# Designing an antibody against a Brevundimonas DUF7662 protein

The target is a DUF7662 domain-containing protein from Brevundimonas.

Target sequence (its residues carry no prefix): MAKYEPLARYLRRQKAAEVELSFRDIERIVGGLLPKASSDPKWWRAEDAPSALPQQRAFAQAGYVPESQLKAERVRFVRASTRNPTAPDARAD

Starting antibody Fv (heavy chain H: and light chain L:, each numbered sequentially): VH: EVQLVQSGAEVKKPGASVKVSCKASGYTFTDYYMHWVRQAPGQGLEWIGYIDPEDGDTTYRRKFQGRVTMTADTSTSTVYMELSSLRSEDTAVYYCARRGDESVFGWHFAYWGQGTLVTVSS VL: DVQVTQSPSSLSASVGDRVTITCRSSQSSEYRIEDYIVSWYLHKPGKAPQLLIYELSTRASGVPDRFSGSGSGTDFTLTISSLQPEDFATYYCQQFLDDTLTFGQGTKVEIK

Predicted starting complex, target first:
Amino acid sequence: MAKYEPLARYLRRQKAAEVELSFRDIERIVGGLLPKASSDPKWWRAEDAPSALPQQRAFAQAGYVPESQLKAERVRFVRASTRNPTAPDARAD
Amino acid sequence: EVQLVQSGAEVKKPGASVKVSCKASGYTFTDYYMHWVRQAPGQGLEWIGYIDPEDGDTTYRRKFQGRVTMTADTSTSTVYMELSSLRSEDTAVYYCARRGDESVFGWHFAYWGQGTLVTVSS
Amino acid sequence: DVQVTQSPSSLSASVGDRVTITCRSSQSSEYRIEDYIVSWYLHKPGKAPQLLIYELSTRASGVPDRFSGSGSGTDFTLTISSLQPEDFATYYCQQFLDDTLTFGQGTKVEIK
Repeated sequence: MAKYEPLARYLRRQKAAEVELSFRDIERIVGGLLPKASSDPKWWRAEDAPSALPQQRAFAQAGYVPESQLKAERVRFVRASTRNPTAPDARAD
Repeated sequence: EVQLVQSGAEVKKPGASVKVSCKASGYTFTDYYMHWVRQAPGQGLEWIGYIDPEDGDTTYRRKFQGRVTMTADTSTSTVYMELSSLRSEDTAVYYCARRGDESVFGWHFAYWGQGTLVTVSS
Repeated sequence: DVQVTQSPSSLSASVGDRVTITCRSSQSSEYRIEDYIVSWYLHKPGKAPQLLIYELSTRASGVPDRFSGSGSGTDFTLTISSLQPEDFATYYCQQFLDDTLTFGQGTKVEIK
């Protein structure tokens, strides 16, 4: 999760219900290029489980669900209602 | 406390290879990319590339493609950078480096190893 | 590859002086996220580089407030508001452009 913490932190600072980023934007935020596995839509699932991949936990803990647009090389991040960081308690992660 | 401890100085002949190590401590080794940066005598800093210790994925600056190999050993929390076909212009201090803890953009280096002098001479 | 040029290459200054160092890239990115991927380092002989500023204008942990960063487009600036004895060193800017981390050639700040 810490590898993708820059992206999680970026997303938590956004005030919009939806944030759209290109793959290039994400790489500049993260500090590394996207792996080949990111061409699989399952790589972009938000999941907060012990077996989840680091990026999947980062998305979930940031409170966003990614909707990948692989052909366009973009991702639309939609704020999750049950994990929304706009809750009064900032520790809703 | 984050610490990056590198292997000692090396003297090599042209055409040889060198392998420099960087042992990380004080954080979860597989959670951060590890970068390598060098400085030749009288020159500025030069980025070489990075490795993701989690899966071994690497990215190298084009100029080093084909001559550099980075590997990681998660059991010892150690990254290795091997440079082959050495030339005199590869004489430099080599540093491993990691991003800071509180970044939104991860392309910077807050933690550095102490440096390893590699001297290439005949 | 992108070229990053610092100005001046060297300067002489006294303790208490205001010092300004400029970093200029060979390519514009005025509206790209890359404008925020600008960092400044202090480097002394025999020591590892020390991060001063990252993300254009954010001071690294433990860095005194006399150091500040600013800029946009192709022109970025490090300012030291009141030079201290420990600040005599070589300073490097760093940018990320075209999938490459590129450092400026360095600015040596010497005691007058």

All structures and binding effects described here are predicted by computation, not measured in a laboratory.

## CDR-H3 and its neighbouring loops

With the starting design as the baseline, what does H:Glu102Arg/H:Phe105His do in CDR-H3? It is predicted to weaken binding greatly. In the baseline, H:Glu102 forms a salt bridge with the target's Arg9, and H:Phe105 rests against Ile29. The variant cannot be placed reliably on the target. Repulsion between the new arginine and Arg9 is a plausible cause, but so is the more polar ring beside Ile29.

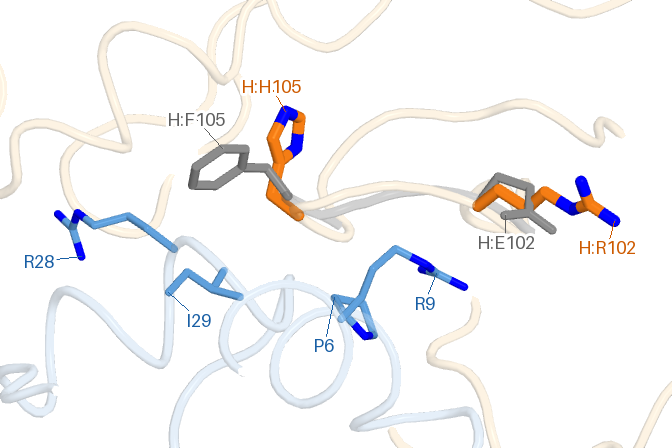
H:Glu102Arg/H:Phe105His is overlaid on the baseline pose, with old side chains gray, new ones orange, and target residues Pro6, Arg9, Arg28 and Ile29 blue. These views use one predicted model apiece and draw its polar contacts as dashes; only those that persist from model to model count as bonds in the text.

What about larger side chains in CDR-H3 and CDR-L3, with H:Val104Tyr/L:Phe96Trp? Predicted binding is sharply reduced. The valine lies against the helical residues Arg9, Tyr10 and Arg13, while the phenylalanine meets Arg28. Either replacement may be too bulky, though no dependable complex emerges to show this.

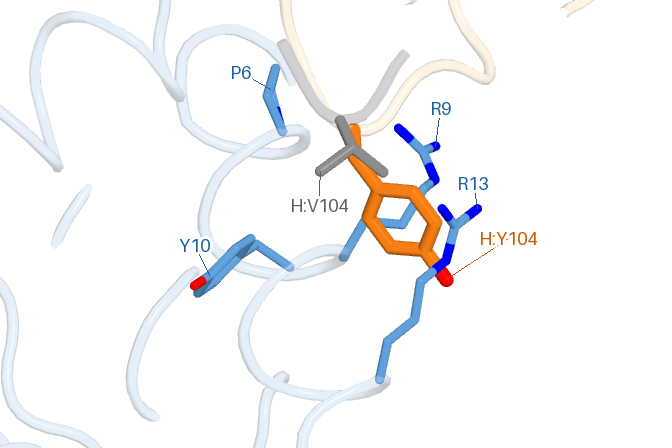
H:Val104Tyr is overlaid on the baseline pose beside Arg9, Tyr10 and Arg13.

How does H:Tyr33Leu/H:Trp107Lys, in CDR-H1 and CDR-H3, fare? The pair is predicted to be severely damaging. Both original rings cover Gly31 and Gly32. H:Tyr33 also touches Lys3, while H:Trp107 lies against Arg28 and hydrogen-bonds to the Glu27 backbone. The new arrangement is uncertain, but glycines expose backbone that suits flat rings, and a lysine could repel Arg28.

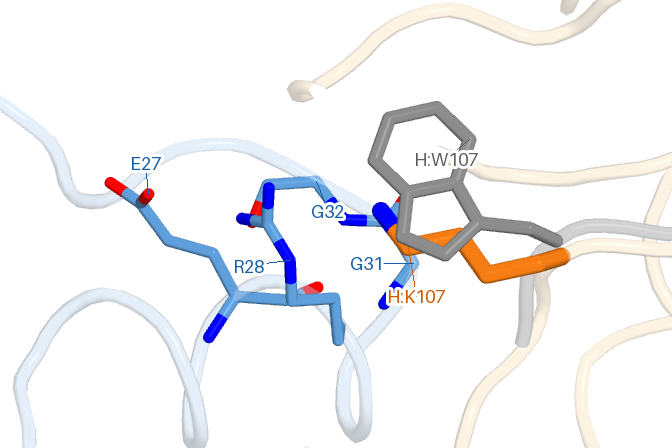
H:Trp107Lys is overlaid on the baseline pose near Glu27, Arg28, Gly31 and Gly32.

What follows when H:Asp31Trp/H:Gly106Phe adds rings to those same loops? It is predicted to diminish binding greatly. H:Asp31 originally touches Ala2 and shares a backbone hydrogen bond with Lys3, and H:Gly106 bonds backbone to backbone with Ile29. Such a close approach may leave no room for a side chain at H:106, although the variant has no reliable fit and either substitution could be responsible.

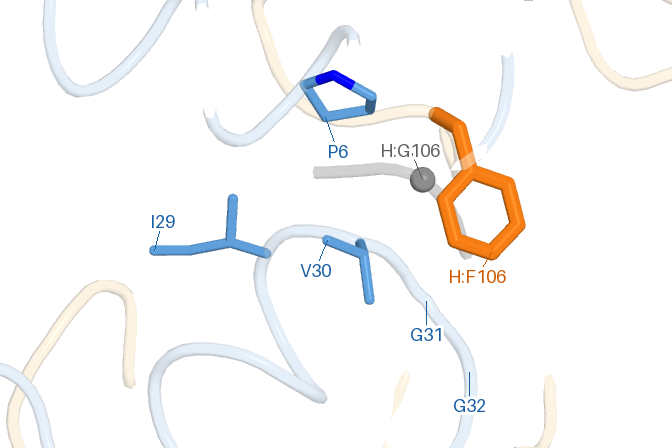
H:Gly106Phe is shown with Pro6 and the stretch from Ile29 to Gly32.

## The heavy-chain tyrosines

Still on the starting design, what does H:Tyr33Phe/H:Phe105Ile do? It is predicted to strengthen binding, and becomes the baseline. Without the hydroxyl, H:Phe33 keeps its contacts with Lys3, Gly31 and Gly32 and also reaches Val30. H:Ile105 only grazes Pro6, Arg28 and Ile29, where the phenylalanine sat against Ile29. Nearby, the H:Glu102 backbone gains a hydrogen bond to Arg9. A better-seated ring at H:33 may help, but the two substitutions are not tested separately.

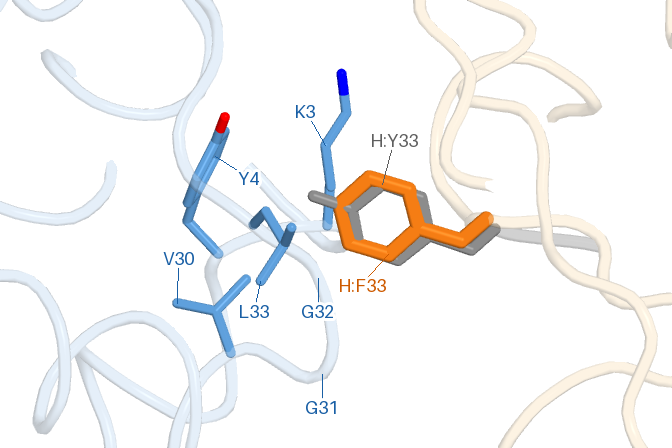
H:Tyr33Phe is shown with Lys3, Val30, Gly31 and Gly32.

What is the effect of H:Tyr50Leu/L:Arg32Gly, in CDR-H2 and CDR-L1? Predicted binding is essentially unchanged, so the baseline stays. The tyrosine contacts Gly32 and hydrogen-bonds to the Leu33 backbone, whereas leucine merely brushes Gly31 and Gly32. Neither residue at L:32 engages the target consistently. Elsewhere, H:Glu102 gains a salt bridge with Arg9 and L:Asp99 with Arg24, while some packing on Lys3 and Arg28 disappears. These shifts may offset each other.

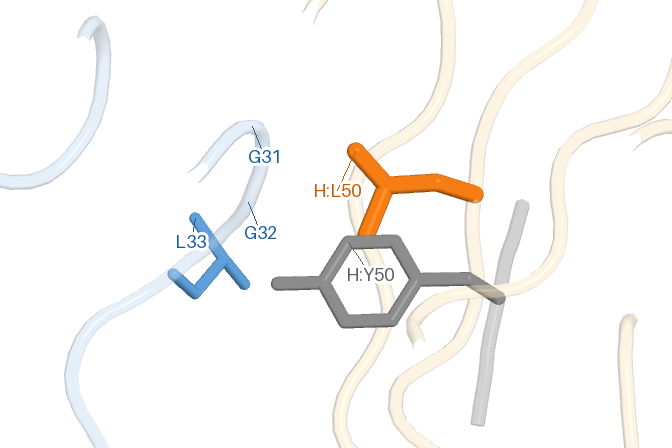
H:Tyr50Leu is shown beside Gly31, Gly32 and Leu33.

## Along CDR-H3

What happens when H:Ser103Ala removes a hydroxyl from the middle of CDR-H3? Predicted binding is improved, and the alanine is carried forward. The hydrogen bond to Arg9 survives because it comes from this residue's backbone. H:Glu102 loses its own backbone bond to Arg9, and L:Asp99 no longer sits close to the like-charged Glu27. The hydroxyl appears unnecessary, but the contacts do not clearly explain the gain.

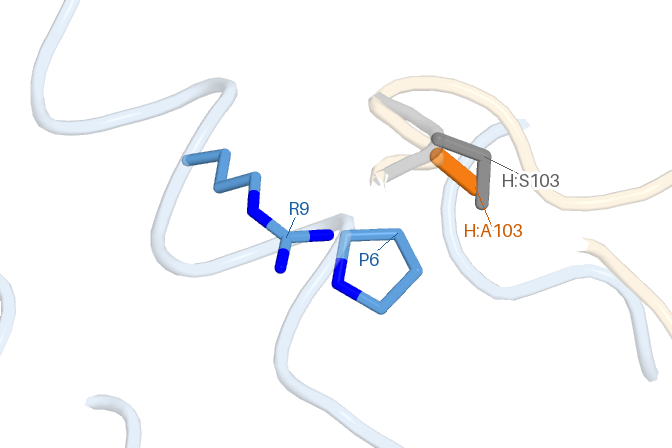
H:Ser103Ala is shown with Pro6 and Arg9.

How does the design respond to H:Arg99Tyr, near the base of the loop? The substitution is predicted to be highly damaging. The arginine touches Pro6 and bonds to the Ala2 backbone, though it lies near the positive Arg9. Tyrosine keeps the Pro6 and Ala2 contacts and adds a bond to the Lys3 backbone, while H:Phe33 loses touch with Val30. These modest changes do not account for so large a drop.

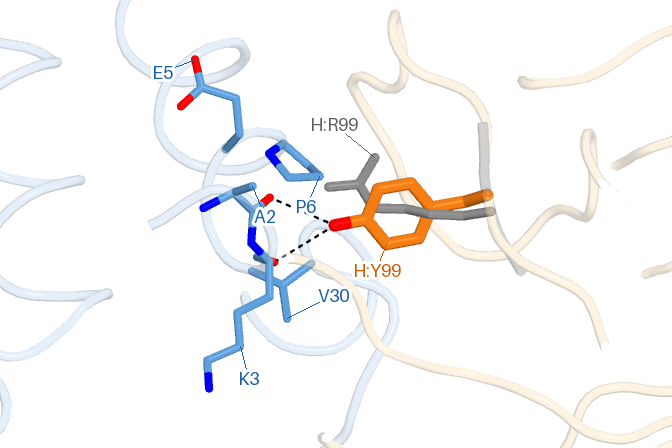
H:Arg99Tyr is shown with Ala2, Lys3, Pro6 and Val30.

What does a smaller ring do on the loop's other flank, in H:Trp107His? It is predicted to weaken binding severely, and no well-defined complex results. The baseline tryptophan covers Arg28, Gly31 and Gly32 and bonds to the backbones of Glu27 and Arg28. Histidine probably offers too little nonpolar surface for this patch.

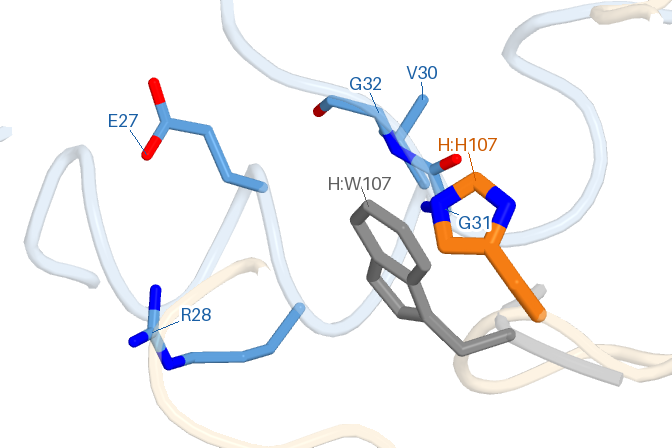
H:Trp107His is overlaid on the baseline pose near Glu27, Arg28, Gly31 and Gly32.

And what of H:Asp55Glu/H:Trp107Phe, which pairs another ring with a longer acid in CDR-H2? This is predicted to boost binding, and becomes the baseline. H:Glu55 settles against Pro35, which the aspartate hardly reaches. H:Phe107 stays on Arg28 and Gly31 but gives up Gly32 and the tryptophan's hydrogen bonds.

The neighbours adjust too. H:Arg99 switches from the Ala2 backbone to those of Ile29 and Val30, H:Gly106 gains a backbone bond with Arg28, and H:Asp31 loses its backbone bond with Lys3. The benefit may come from engaging the end of the Arg28 helix, since helix ends offer free carbonyl groups, but neither substitution can be credited alone.

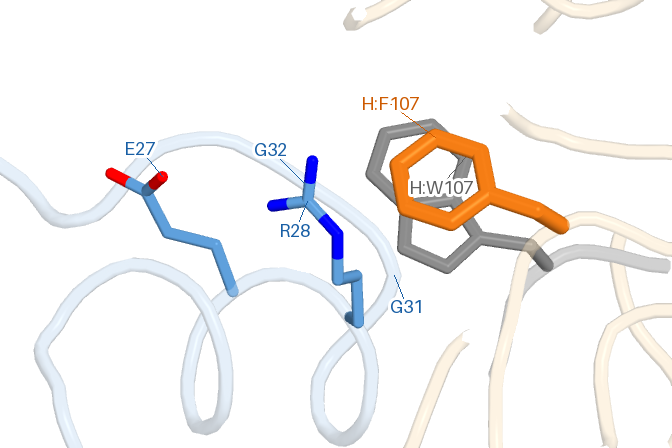
H:Trp107Phe is shown with Glu27, Arg28, Gly31 and Gly32.

Does shortening a side chain with H:Ile105Val matter? It is predicted to be tolerated, with about the same binding, and the baseline keeps isoleucine. Valine rests on Ile29, whereas isoleucine skims Arg28 and Ile29. Either branched, nonpolar residue seems to serve.

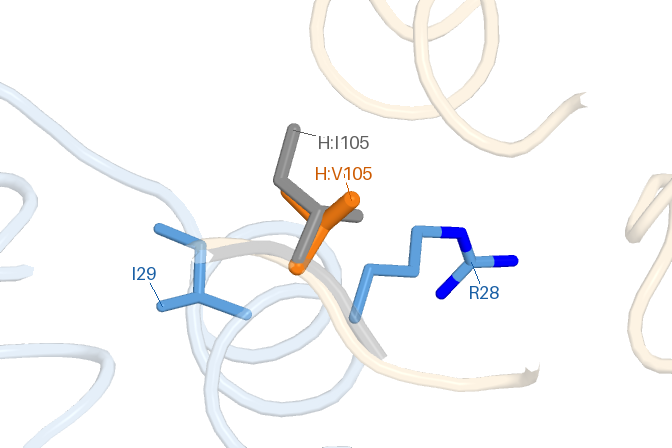
H:Ile105Val is shown beside Arg28 and Ile29.

What comes of H:Phe107Leu/L:Glu34Thr, spanning CDR-H3 and CDR-L1? Predicted binding is greatly reduced, and the variant's position is uncertain. Both original residues press against Arg28, and L:Glu34 also forms a salt bridge with it. Losing the ring, the negative charge or both probably leaves that arginine poorly accommodated.

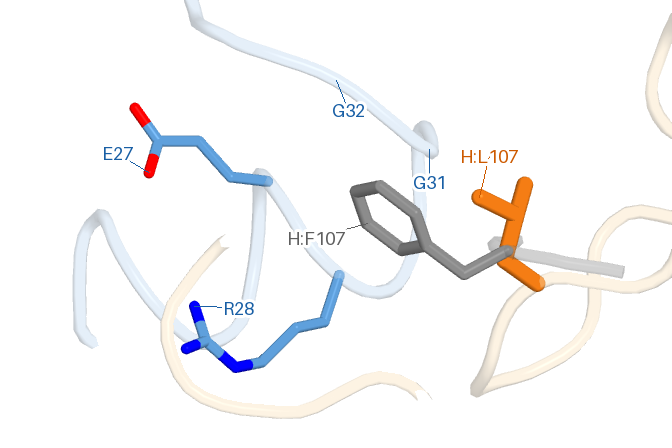
H:Phe107Leu is overlaid on the baseline pose near Arg28 and Gly31.

## The target's N-terminus and the Arg28 helix

How does H:Asp31Gln/L:Ile37Phe, in the first CDR of each chain, turn out? It is predicted to diminish binding sharply. Where H:Asp31 lies against Ala2 and Lys3, glutamine hydrogen-bonds to the backbones of Met1 and Lys3. L:Phe37 touches Arg28, as the isoleucine does. Meanwhile H:Arg99 leaves Ile29 and Val30 for Ala2, H:Ala103 gains packing on Glu5 and Arg9, and H:Val104 loses Arg9. New bonds near the N-terminus may be poor compensation for those lost at the helix end.

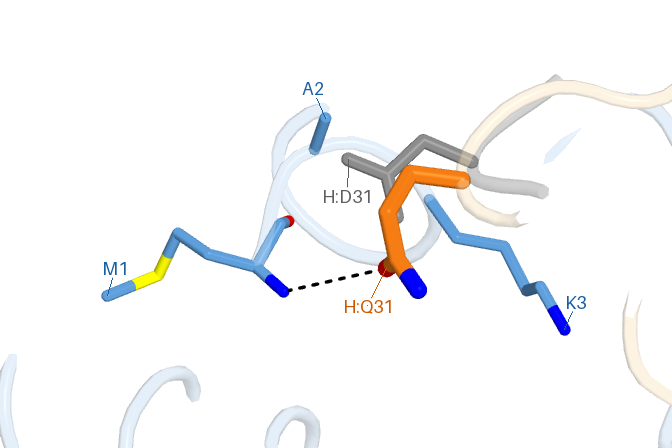
H:Asp31Gln is shown with Met1, Ala2 and Lys3.

What does H:Arg99Tyr do on the present baseline? Again it is predicted to be highly damaging, this time without a trustworthy bound structure. The baseline arginine now touches Pro6 while bonding to the Ile29 and Val30 backbones. A rigid tyrosine probably cannot match the reach and hydrogen-bond geometry of its guanidinium group.

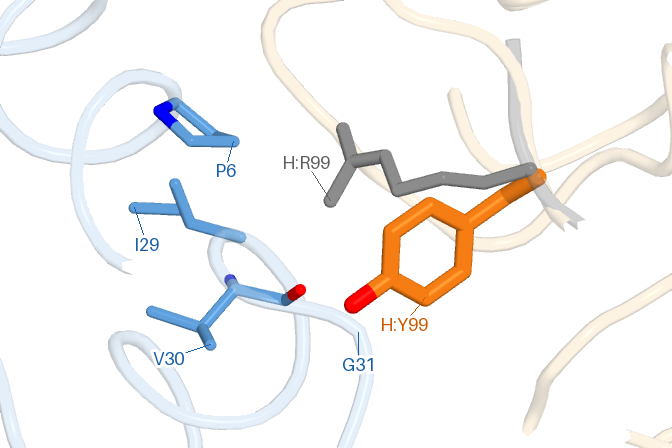
H:Arg99Tyr is overlaid on the baseline pose near Pro6, Ile29 and Val30.

What about a compact side chain there, with H:Arg99Val? Predicted binding is again much reduced. The new contacts are unresolved, but valine is short and its side chain cannot donate hydrogen bonds. Together with the tyrosine trials, this suggests that the position depends on arginine's length and polar tip.

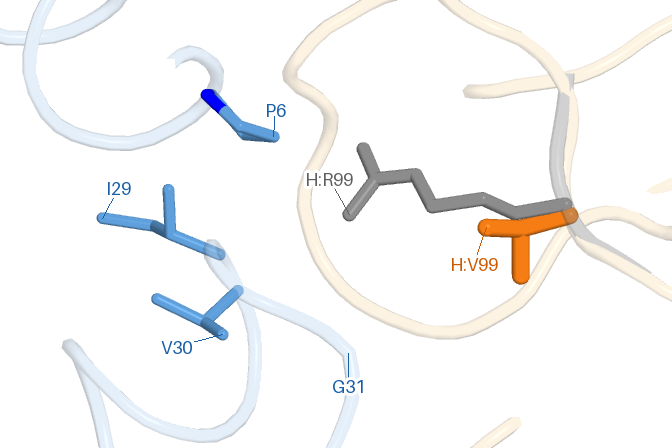
H:Arg99Val is overlaid on the baseline pose near Pro6, Ile29 and Val30.

How does an amide compare with a ring, in H:Phe107Gln? It is predicted to weaken binding greatly, leaving no clear docking arrangement. Glutamine is flexible and polar, and presumably cannot replace the broad hydrophobic face that phenylalanine lays against Arg28 and Gly31. The histidine trial points the same way.

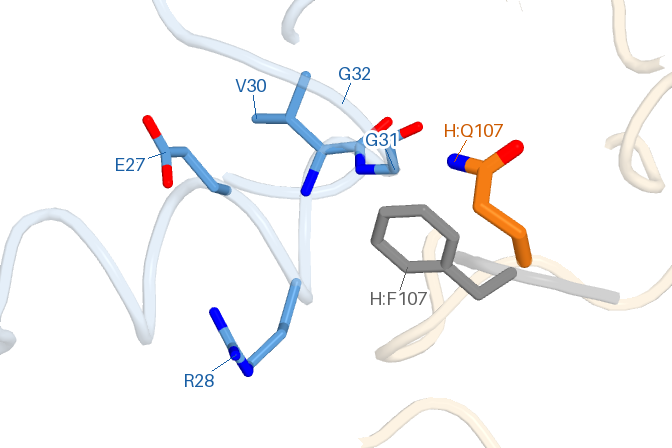
H:Phe107Gln is overlaid on the baseline pose near Arg28, Val30 and Gly31.

## CDR-L1

What does L:Tyr31His do in the light chain? Predicted binding is about the same, and tyrosine stays in the baseline. Histidine trades the tyrosine's packing against Arg24 and Arg28 for a hydrogen bond to Asp25, and L:Ile33 loses contact with Arg28. The polar bond may make up for the lost packing.

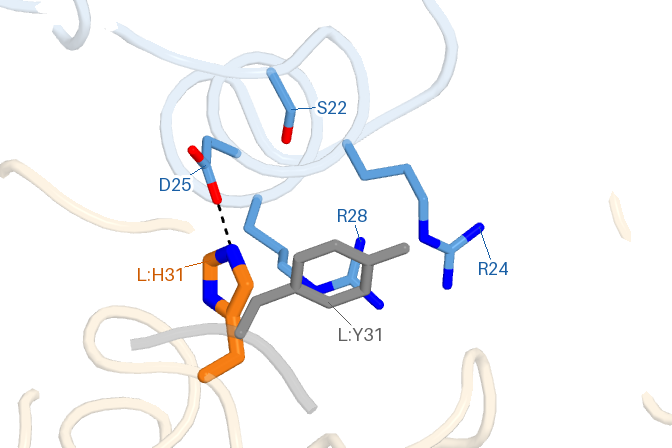
L:Tyr31His is shown with Ser22, Arg24, Asp25 and Arg28.

And a larger ring, with L:Tyr31Trp? It is predicted to be tolerated without real gain, and is not kept. Tryptophan retains Arg28 but not Arg24, and L:Ile33 again slips off Arg28. This position appears to accept rings of quite different size and polarity.

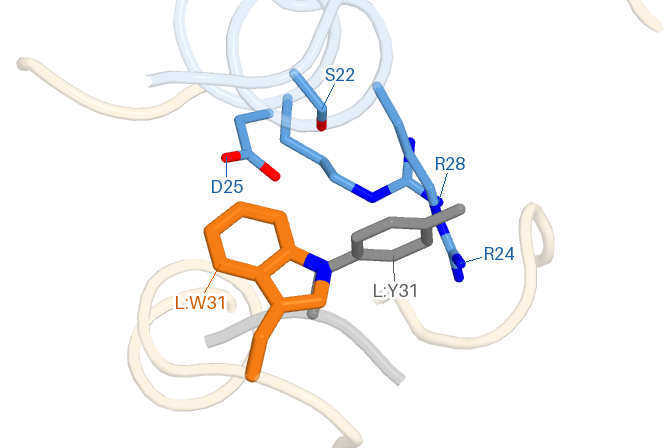
L:Tyr31Trp is shown with Ser22, Arg24, Asp25 and Arg28.

## The whole interface

The best design carries H:Tyr33Phe/H:Asp55Glu/H:Ser103Ala/H:Phe105Ile/H:Trp107Phe, and its predicted binding is greatly improved over the start.

Final sequence: VH: EVQLVQSGAEVKKPGASVKVSCKASGYTFTDYFMHWVRQAPGQGLEWIGYIDPEEGDTTYRRKFQGRVTMTADTSTSTVYMELSSLRSEDTAVYYCARRGDEAVIGFHFAYWGQGTLVTVSS VL: DVQVTQSPSSLSASVGDRVTITCRSSQSSEYRIEDYIVSWYLHKPGKAPQLLIYELSTRASGVPDRFSGSGSGTDFTLTISSLQPEDFATYYCQQFLDDTLTFGQGTKVEIK

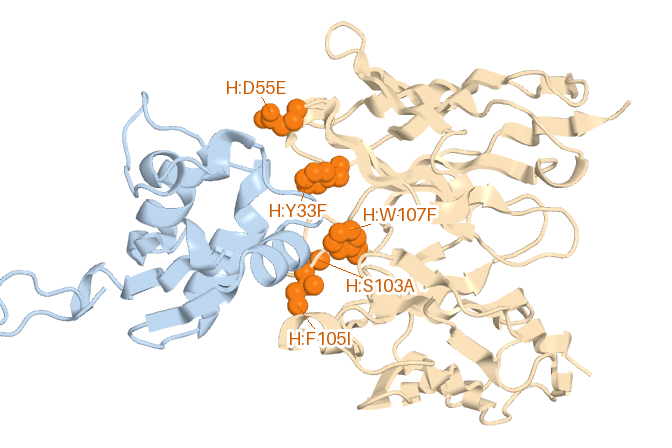
The final complex shows the target in pale blue and the antibody in pale orange, with side chains that differ from the start as orange spheres.

The predictions favor a binder that encloses the target's Arg28 and follows the backbone from there into Gly31 and Gly32. Hydrophobic aromatic rings suit H:33 and H:107, with phenylalanine at both in the best design. H:Arg99 and H:Gly106 hydrogen-bond to the backbone at the helix end, while the small H:Ala103 and H:Val104 fit against the helix bearing Arg9.

Acidic residues meet the target's positive charges: H:Asp52 and H:Glu54 at Lys3, L:Glu34 at Arg28, and L:Asp99 at Arg24 and Arg28. L:Ile33, L:Ile37 and L:Phe96 add nonpolar packing around Arg28, and H:Glu55 reaches Pro35. There appears to be some freedom at H:50, H:105, L:31 and L:32.

The predictions argue most clearly against replacing H:Arg99 or putting a smaller, polar residue at H:107. Less certainly, because the substitutions come in pairs, they also disfavor a positive charge at H:102, losing the ring at H:33 or the acid at L:34, and adding bulk at H:31, H:104, H:106, L:37 or L:96.